Mutating a minibinder against a Caulobacter DUF4258 protein

The target is a DUF4258 domain-containing protein from Caulobacter.

Target sequence: MSVQNDFQGRPVDLQKVRARAVVTDHALLRHIERVLLIPVEEIRADMLTDNVLLAMALKAPSVRAHDHQIVFAQDNPFVIVTVLTPSMHVRRSRRRKARWQKFQGQG

Starting binder: SRSWSSEEVREAYGKLVEIASEYRAEIAANGGKALSPEVRAKFTHKFIRAIAELLYALRRRDRS

Predicted complex (target, then binder):
């Protein structure tokens, strides 16, 4: 258990602080962009390949993009809500997956 | 909430740093010139995957 003092000399349990801490998606994106110097806006634009745009037009629940899967919002097929990679133990939404399989399974 | 995934977050972040270093090294090896569209797309896919895994690790840490 790690303990340090605050500005006023009070003991601080860093493990408890870590349990409460949150890195928002916005803060992480800025860190990636500004500290790691990764071109996040170009990457964001590049996610919208022709194949992804076609999948949106067809209202697919997801589309495979090389070694990852792009997942669209359940209530708006034009919104990307997450990306899944092979290392993730994906418990895809049963509703969303079953719907997509019906549209794809014809052939 | 359990903070079991701090090592996963660190690993995911480290992978992202590695990819960023590879990207810059490739640009330097190319004389500072723009990478071919194929090579650039390859790095874009690597970045997308690594960022997604980092976000996933952070969310698992927060929800567990």
């Amino acid at each position: 258990m790690s303990v340090q003092n605050d500005f006023q000399g009070r003991p601080v349990d860093l493990q408890k602080v870590r349990a409460r801490a949150v890195v928002t998606d916005h803060a992480l994106l800025r860190h990636i962009e500004r500290v790691l110097l990764i071109p996040v806006e170009e990457i964001r634009a590049d996610m919208l390949t022709d194949n992804v745009l076609l999948a949106m037009a067809l209202k697919a629940p997801s589309v495979r993009a090389h070694d990852h899967q792009i997942v669209f919002a359940q209530d708006n097929p034009f919104v990307i809500v997450t990306v899944l990679t092979p290392s993730m133990h994906v418990r895809r939404s049963r509703r969303r997956k079953a719907r997509w399989q019906k549209f794809q399974g014809q052939g | 909430s359990r903070s079991w995934s701090s090592e996963e977050v660190r690993e995911a972040y480290g992978k992202l740093v590695e990819i960023a270093s590879e990207y810059r090294a490739e640009i330097a090896a190319n004389g500072g010139k723009a990478l071919s569209p194929e090579v650039r797309a390859k790095f874009t896919h690597k970045f997308i995957r690594a960022i997604a895994e980092l976000l996933y690790a952070l969310r698992r840490r927060d929800r567990s």

All structures and binding outcomes here are computed, and none has been tested experimentally.

The starting binder serves as the first template, the best design so far. Its Y13 hydrogen-bonds to target H31 and rests against H31 and L36, T44 contacts target I43 and D46, L54 grazes target L28, and L55 leans on it. Should Y13→K, T44→D, L54→R and L55→Y go into affinity maturation?

Result: No; predicted binding falls sharply, and no reliable pose emerges. Adding charges beside hydrophobic residues and an acid beside target D46 could each hurt.

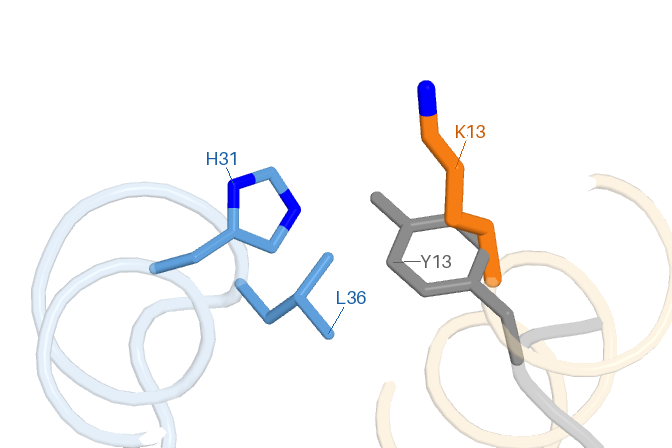
Y13→K, overlaid on the earlier pose near target H31 and L36, with the old side chain gray, the new one orange and target residues blue. In every panel, a dashed line is a polar contact in that particular model; only those that persist from model to model count as bonds in the text.

Binder L58, in the second helix, lies against target L28. Is the binder a worse binder after L58→V?

Result: No, it is predicted to bind far better, and becomes the template. Valine keeps the L28 contact, while binder L55 now reaches target D25. The shorter side chain may let the helix settle closer.

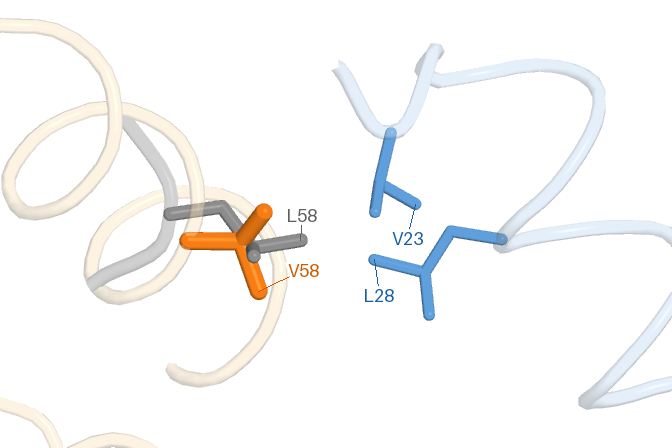
L58→V with target V23 and L28.

Binder Y13, in the first helix, meets target H31 and L36. Is the Y13→E variant predicted to strengthen or weaken binding?

Result: Predicted to weaken it greatly. Glutamate still hydrogen-bonds to H31 but loses the packing against both residues, and binder L55 leaves target D25. New contacts elsewhere do not compensate. The ring's nonpolar surface probably supplies something that a hydrogen bond alone cannot.

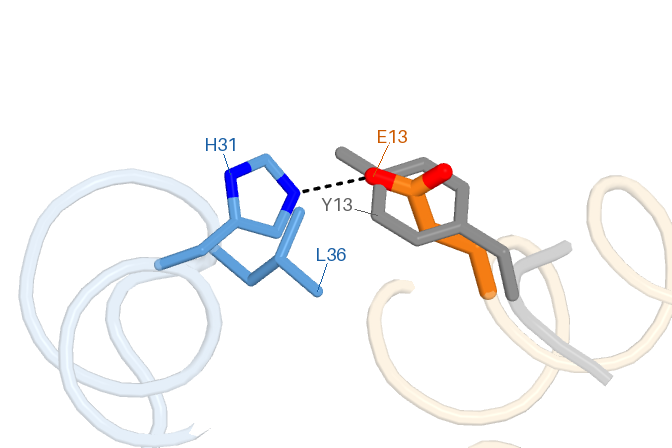
Y13→E with target H31 and L36.

Binder Y23 sits against P39 in a target loop. Should Y23→W go into affinity maturation?

Result: Yes; it seems to boost predicted binding, and joins the template. Tryptophan keeps the P39 contact, and binder R24 gains a hydrogen bond to the backbone of target L37. Proline stacks well with aromatic rings, and the broader ring may cover it better.

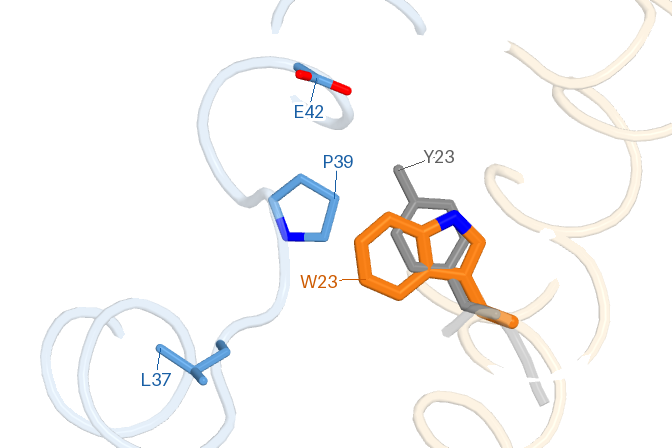
Y23→W with target L37, P39 and E42.

Binder R40 forms a salt bridge with target D46. Is the binder worse after R40→Y?

Result: Yes, it is predicted to bind much worse. Tyrosine hydrogen-bonds to D46, but the charge pairing is gone, as is binder T44's hydrogen bond to the same aspartate. This acidic spot appears to prefer a positive partner.

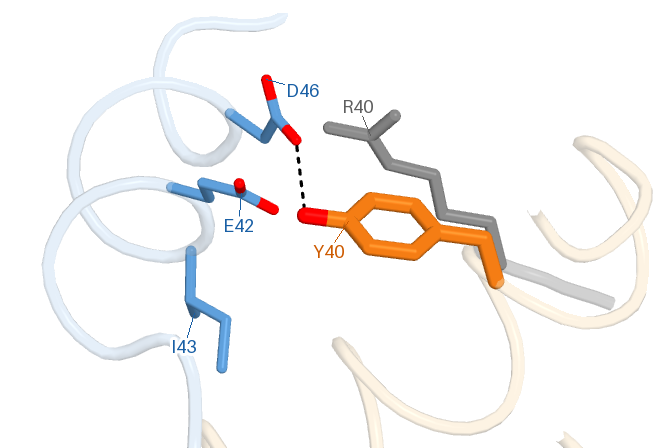
R40→Y with target E42, I43 and D46.

Binder H45 rests on target H66 and H68, R49 pairs with target D67 and touches T85, and D62 brushes target V23. Are H45→S, R49→V and D62→N predicted to strengthen or weaken binding?

Result: Predicted to strengthen it, so all three enter the template. S45 makes only glancing contact, and V49 trades the salt bridge for packing against target D67, H68 and T85. N62 touches target V22 and hydrogen-bonds to the V23 backbone, while binder V58 also reaches V23. These gains may outweigh the lost charge pair, though no single mutation can be credited.

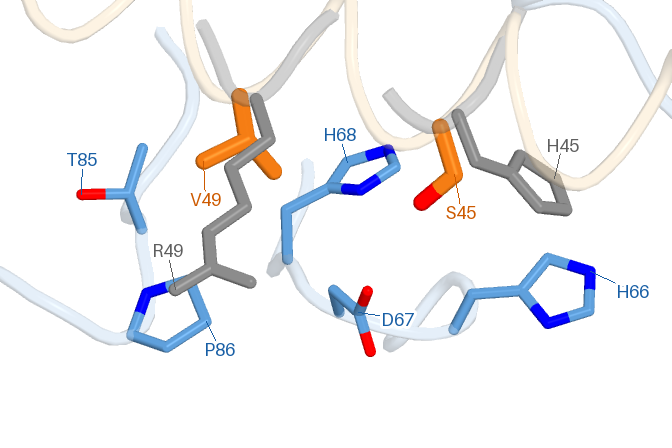
R49→V and H45→S with target H66, D67, H68, T85 and P86.

Binder E8 forms a salt bridge with target R91, E53 hydrogen-bonds to target T85 and S87, and V58 touches target V23 and L28. Should E8→K, E53→R and V58→I go forward?

Result: No; they seem to undermine predicted binding severely. K8 has no lasting contact, R53 loses the hydrogen bond to T85, and I58 keeps only L28. Two charge reversals near a basic stretch of the target are plausible culprits, as is extra bulk at 58.

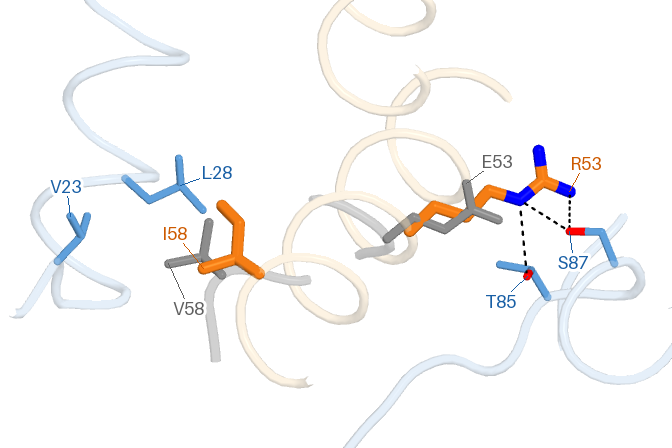
E53→R and V58→I with target V23, L28, T85 and S87.

Binder R24 hydrogen-bonds to the backbone of target L36 and L37, R59 pairs with target D25, and R61 lies near the similarly charged target R18. Is the binder worse after R24→V, R59→T and R61→K?

Result: Yes, it is predicted to bind far worse. V24 loses hold of the target, T59 hardly reaches D25, and K61 retains the like-charge pairing. Binder V58 and N62 also lose packing on target V23 and V22. The accumulated losses may explain the drop.

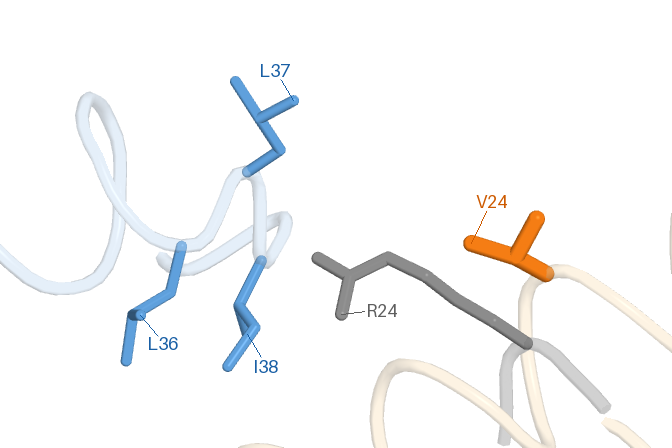
R24→V with target L36, L37 and I38.

Binder R24 bonds to the target backbone at L36 and L37, V49 touches target D67, H68 and T85, and N62 meets target V22 and V23. Are R24→F, V49→Y and N62→Q predicted to strengthen or weaken binding?

Result: Predicted to weaken it. F24 lies against L37 but cannot make arginine's hydrogen bonds, and Y49 exchanges H68 for target P86. Q62 keeps the backbone bond and adds packing on V23, which binder V58 gives up. The added nonpolar contacts apparently do not repay these losses.

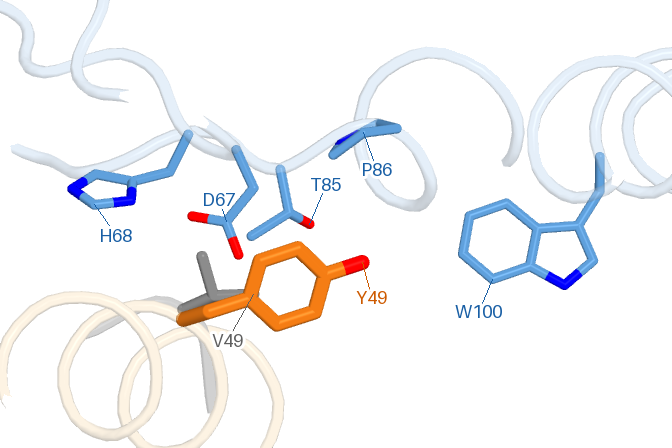
V49→Y with target D67, H68, T85, P86 and W100.

Binder Y13 engages target H31 and L36, R24 the target backbone at L36 and L37, and V58 target V23 and L28. Should Y13→W, R24→M and V58→F go into affinity maturation?

Result: No; predicted binding suffers badly. W13 spreads onto target I32 and V35 but loses its hydrogen bond, M24 only skims L37, and F58 loses L28. Binder T44, I51 and L54 shed interactions too, suggesting that the larger rings may lever the helices out of place.

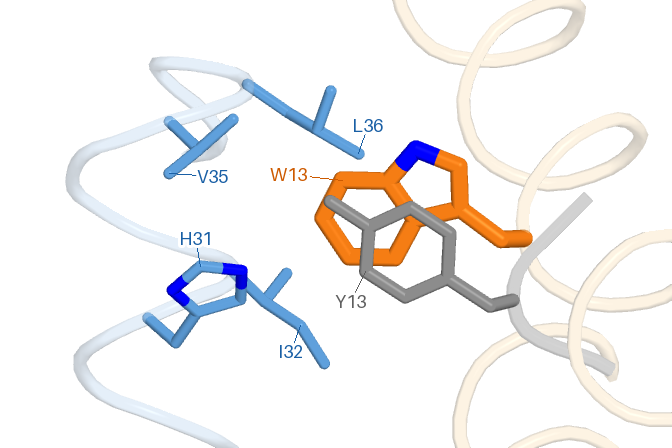
Y13→W with target H31, I32, V35 and L36.

Binder G14 has no regular target contact, S45 grazes target residues 66 to 68, I48 sits against target M47, H68 and V83, and L55 against target D25, L28 and L29. Is the binder worse after G14→A, S45→D, I48→V and L55→M?

Result: No, it is predicted to bind better, and all four join the template. V48 and M55 keep the same partners, A14 stays clear of the target, and D45 touches H68 despite the nearby negative charge of target D67. The contacts do not readily explain the gain; alanine may steady the helix, or the packing may fit more comfortably.

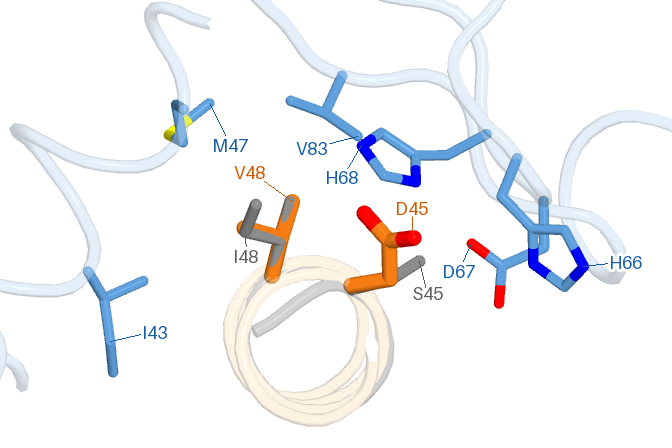
I48→V and S45→D with target I43, M47, H66, D67, H68 and V83.

Binder A20 touches target I38. Is the A20→K variant predicted to strengthen or weaken binding?

Result: Neither; predicted binding stays about the same, and the template keeps alanine. Lysine retains I38 and hydrogen-bonds to the backbone of target L36, while binder R24 loses both its backbone bonds. One donor seems to stand in for another.

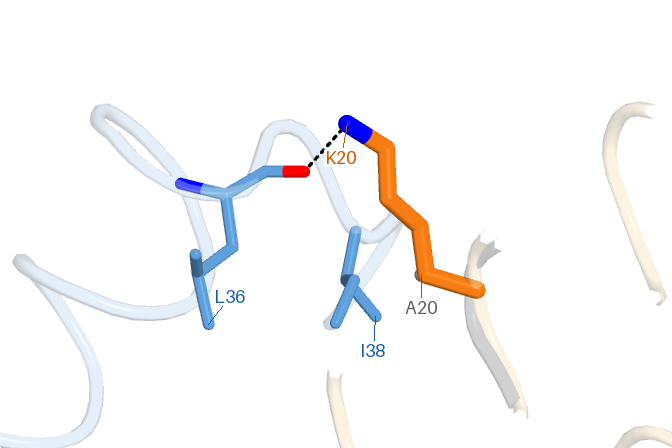
A20→K with target L36 and I38.

Binder F47 nestles against target I38 and I43, I51 touches target I32, and S64 brushes target A19. Should F47→Y, I51→M and S64→T go forward?

Result: No; they seem to undermine predicted binding heavily. Y47 and M51 keep their partners and T64 drifts free, while binder L16 loses target L36 and R24 loses its bond to target L37. A hydroxyl among isoleucines, or methionine's different shape, may disturb a close hydrophobic fit.

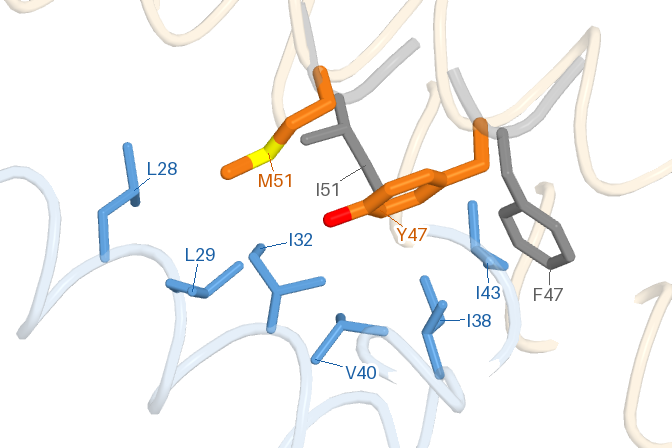
F47→Y and I51→M with target L28, L29, I32, I38, V40 and I43.

Binder V49 touches target H68 and T85, R59 pairs with target D25, R61 lies near target R18, and N62 meets target V22 and V23. Is the binder worse after V49→H, R59→D, R61→Y and N62→M?

Result: No, it is predicted to bind about the same, and the template stands. H49 hydrogen-bonds to the backbone of target D67, and Y61 replaces a like-charge encounter with packing and a hydrogen bond to R18. D59 loses the salt bridge, and M62 keeps packing but no backbone bond. Gains and losses may cancel, so R59's salt bridge is not indispensable in this combination.

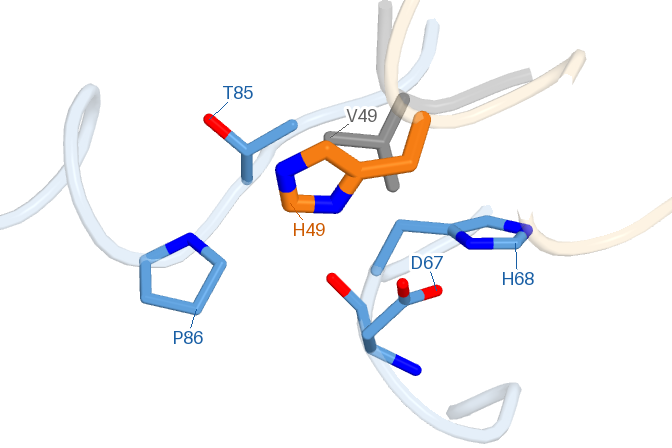
V49→H with target D67, H68, T85 and P86.

Binder L16 sits among target I32, L36 and I38. Is the L16→Y variant predicted to strengthen or weaken binding?

Result: Predicted to weaken it drastically, leaving no trustworthy pose. Tyrosine is probably too large, and its tip too polar, for this aliphatic cluster.

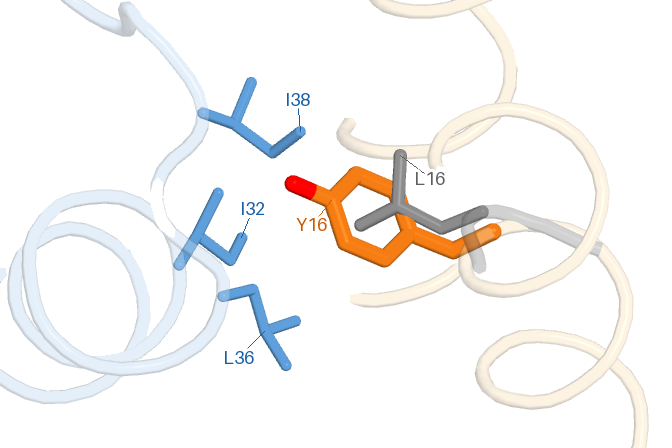
L16→Y with target I32, L36 and I38.

Binder F47 contacts target I38 and I43, V49 contacts target H68 and T85, and E53 hydrogen-bonds to target T85 and S87. Should F47→R, V49→Y and E53→N go into affinity maturation?

Result: No; predicted binding drops steeply. R47 loses I38, Y49 again leaves H68 while reaching target D67 and P86, and N53 keeps only its bond to T85. A charge in the hydrophobic patch is a likely cost, though the three effects cannot be separated.

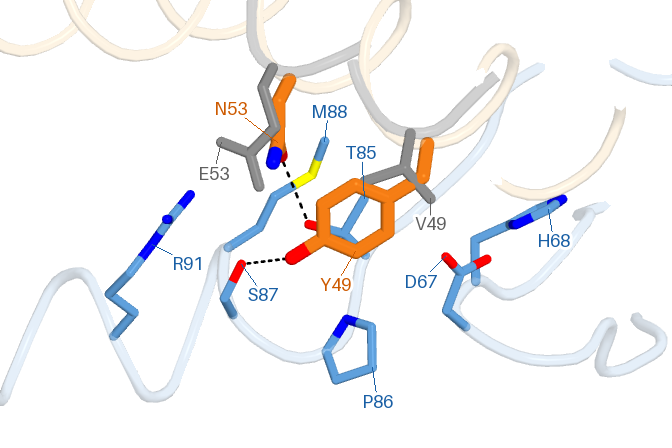
V49→Y and E53→N with target D67, H68, T85, P86, S87, M88 and R91.

Binder D45 touches target H68 near D67, Y56 rests on target M88 and hydrogen-bonds to T82 and the V83 backbone, and R59 pairs with target D25. Is the binder worse after D45→Y, Y56→I and R59→N?

Result: Yes, it is predicted to bind worse. Y45 adds contacts with target A65 and H66, but I56 keeps only M88, and N59 reduces the salt bridge to a hydrogen bond. Those polar losses may outweigh the new packing.

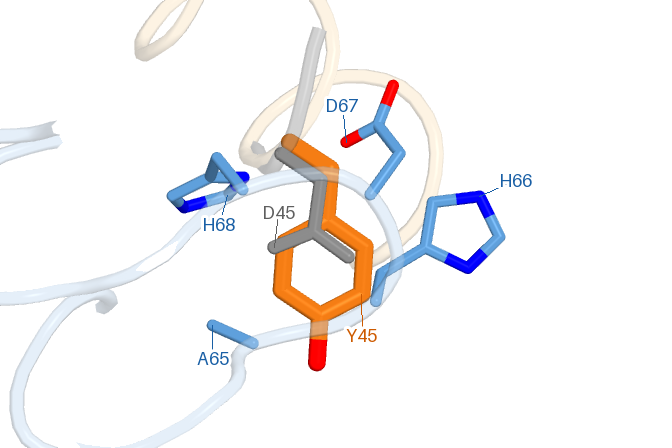
D45→Y with target A65, H66, D67 and H68.

The best design overall carries G14→A, Y23→W, H45→D, I48→V, R49→V, L55→M, L58→V and D62→N relative to the start. Its interface is modelled with confidence, and it is predicted to bind far better than the starting binder.

Final binder: SRSWSSEEVREAYAKLVEIASEWRAEIAANGGKALSPEVRAKFTDKFVVAIAELMYAVRRRNRS

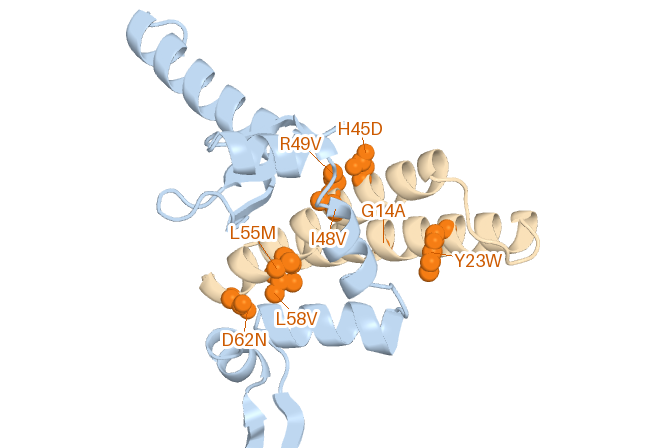
The final complex, with the target pale blue, the binder pale orange and side chains that differ from the start as orange spheres.

What does this target want from a binder? The predictions favor closely fitted hydrophobic side chains along its L28, I32, L36, I38 and I43 surface. Single mutations give the clearest support: tyrosine over glutamate at binder position 13, leucine over tyrosine at 16, valine over leucine at 58, and tryptophan over tyrosine at 23, against target P39. Binder F47, V48, I51 and M55 complete the core, on less direct evidence.

Around that core, the predictions favor arginine at binder position 40, opposite target D46. More tentatively, they favor a donor to the target's L36 and L37 backbone from binder 24 or 20, and the hydrogen bonds of binder E53 and Y56 to target residues between T82 and S87. Binder positions 49, 59, 61 and 62 tolerate some joint change. The models argue against adding charge or bulky rings to the hydrophobic core, and against assuming that more contacts mean a better fit.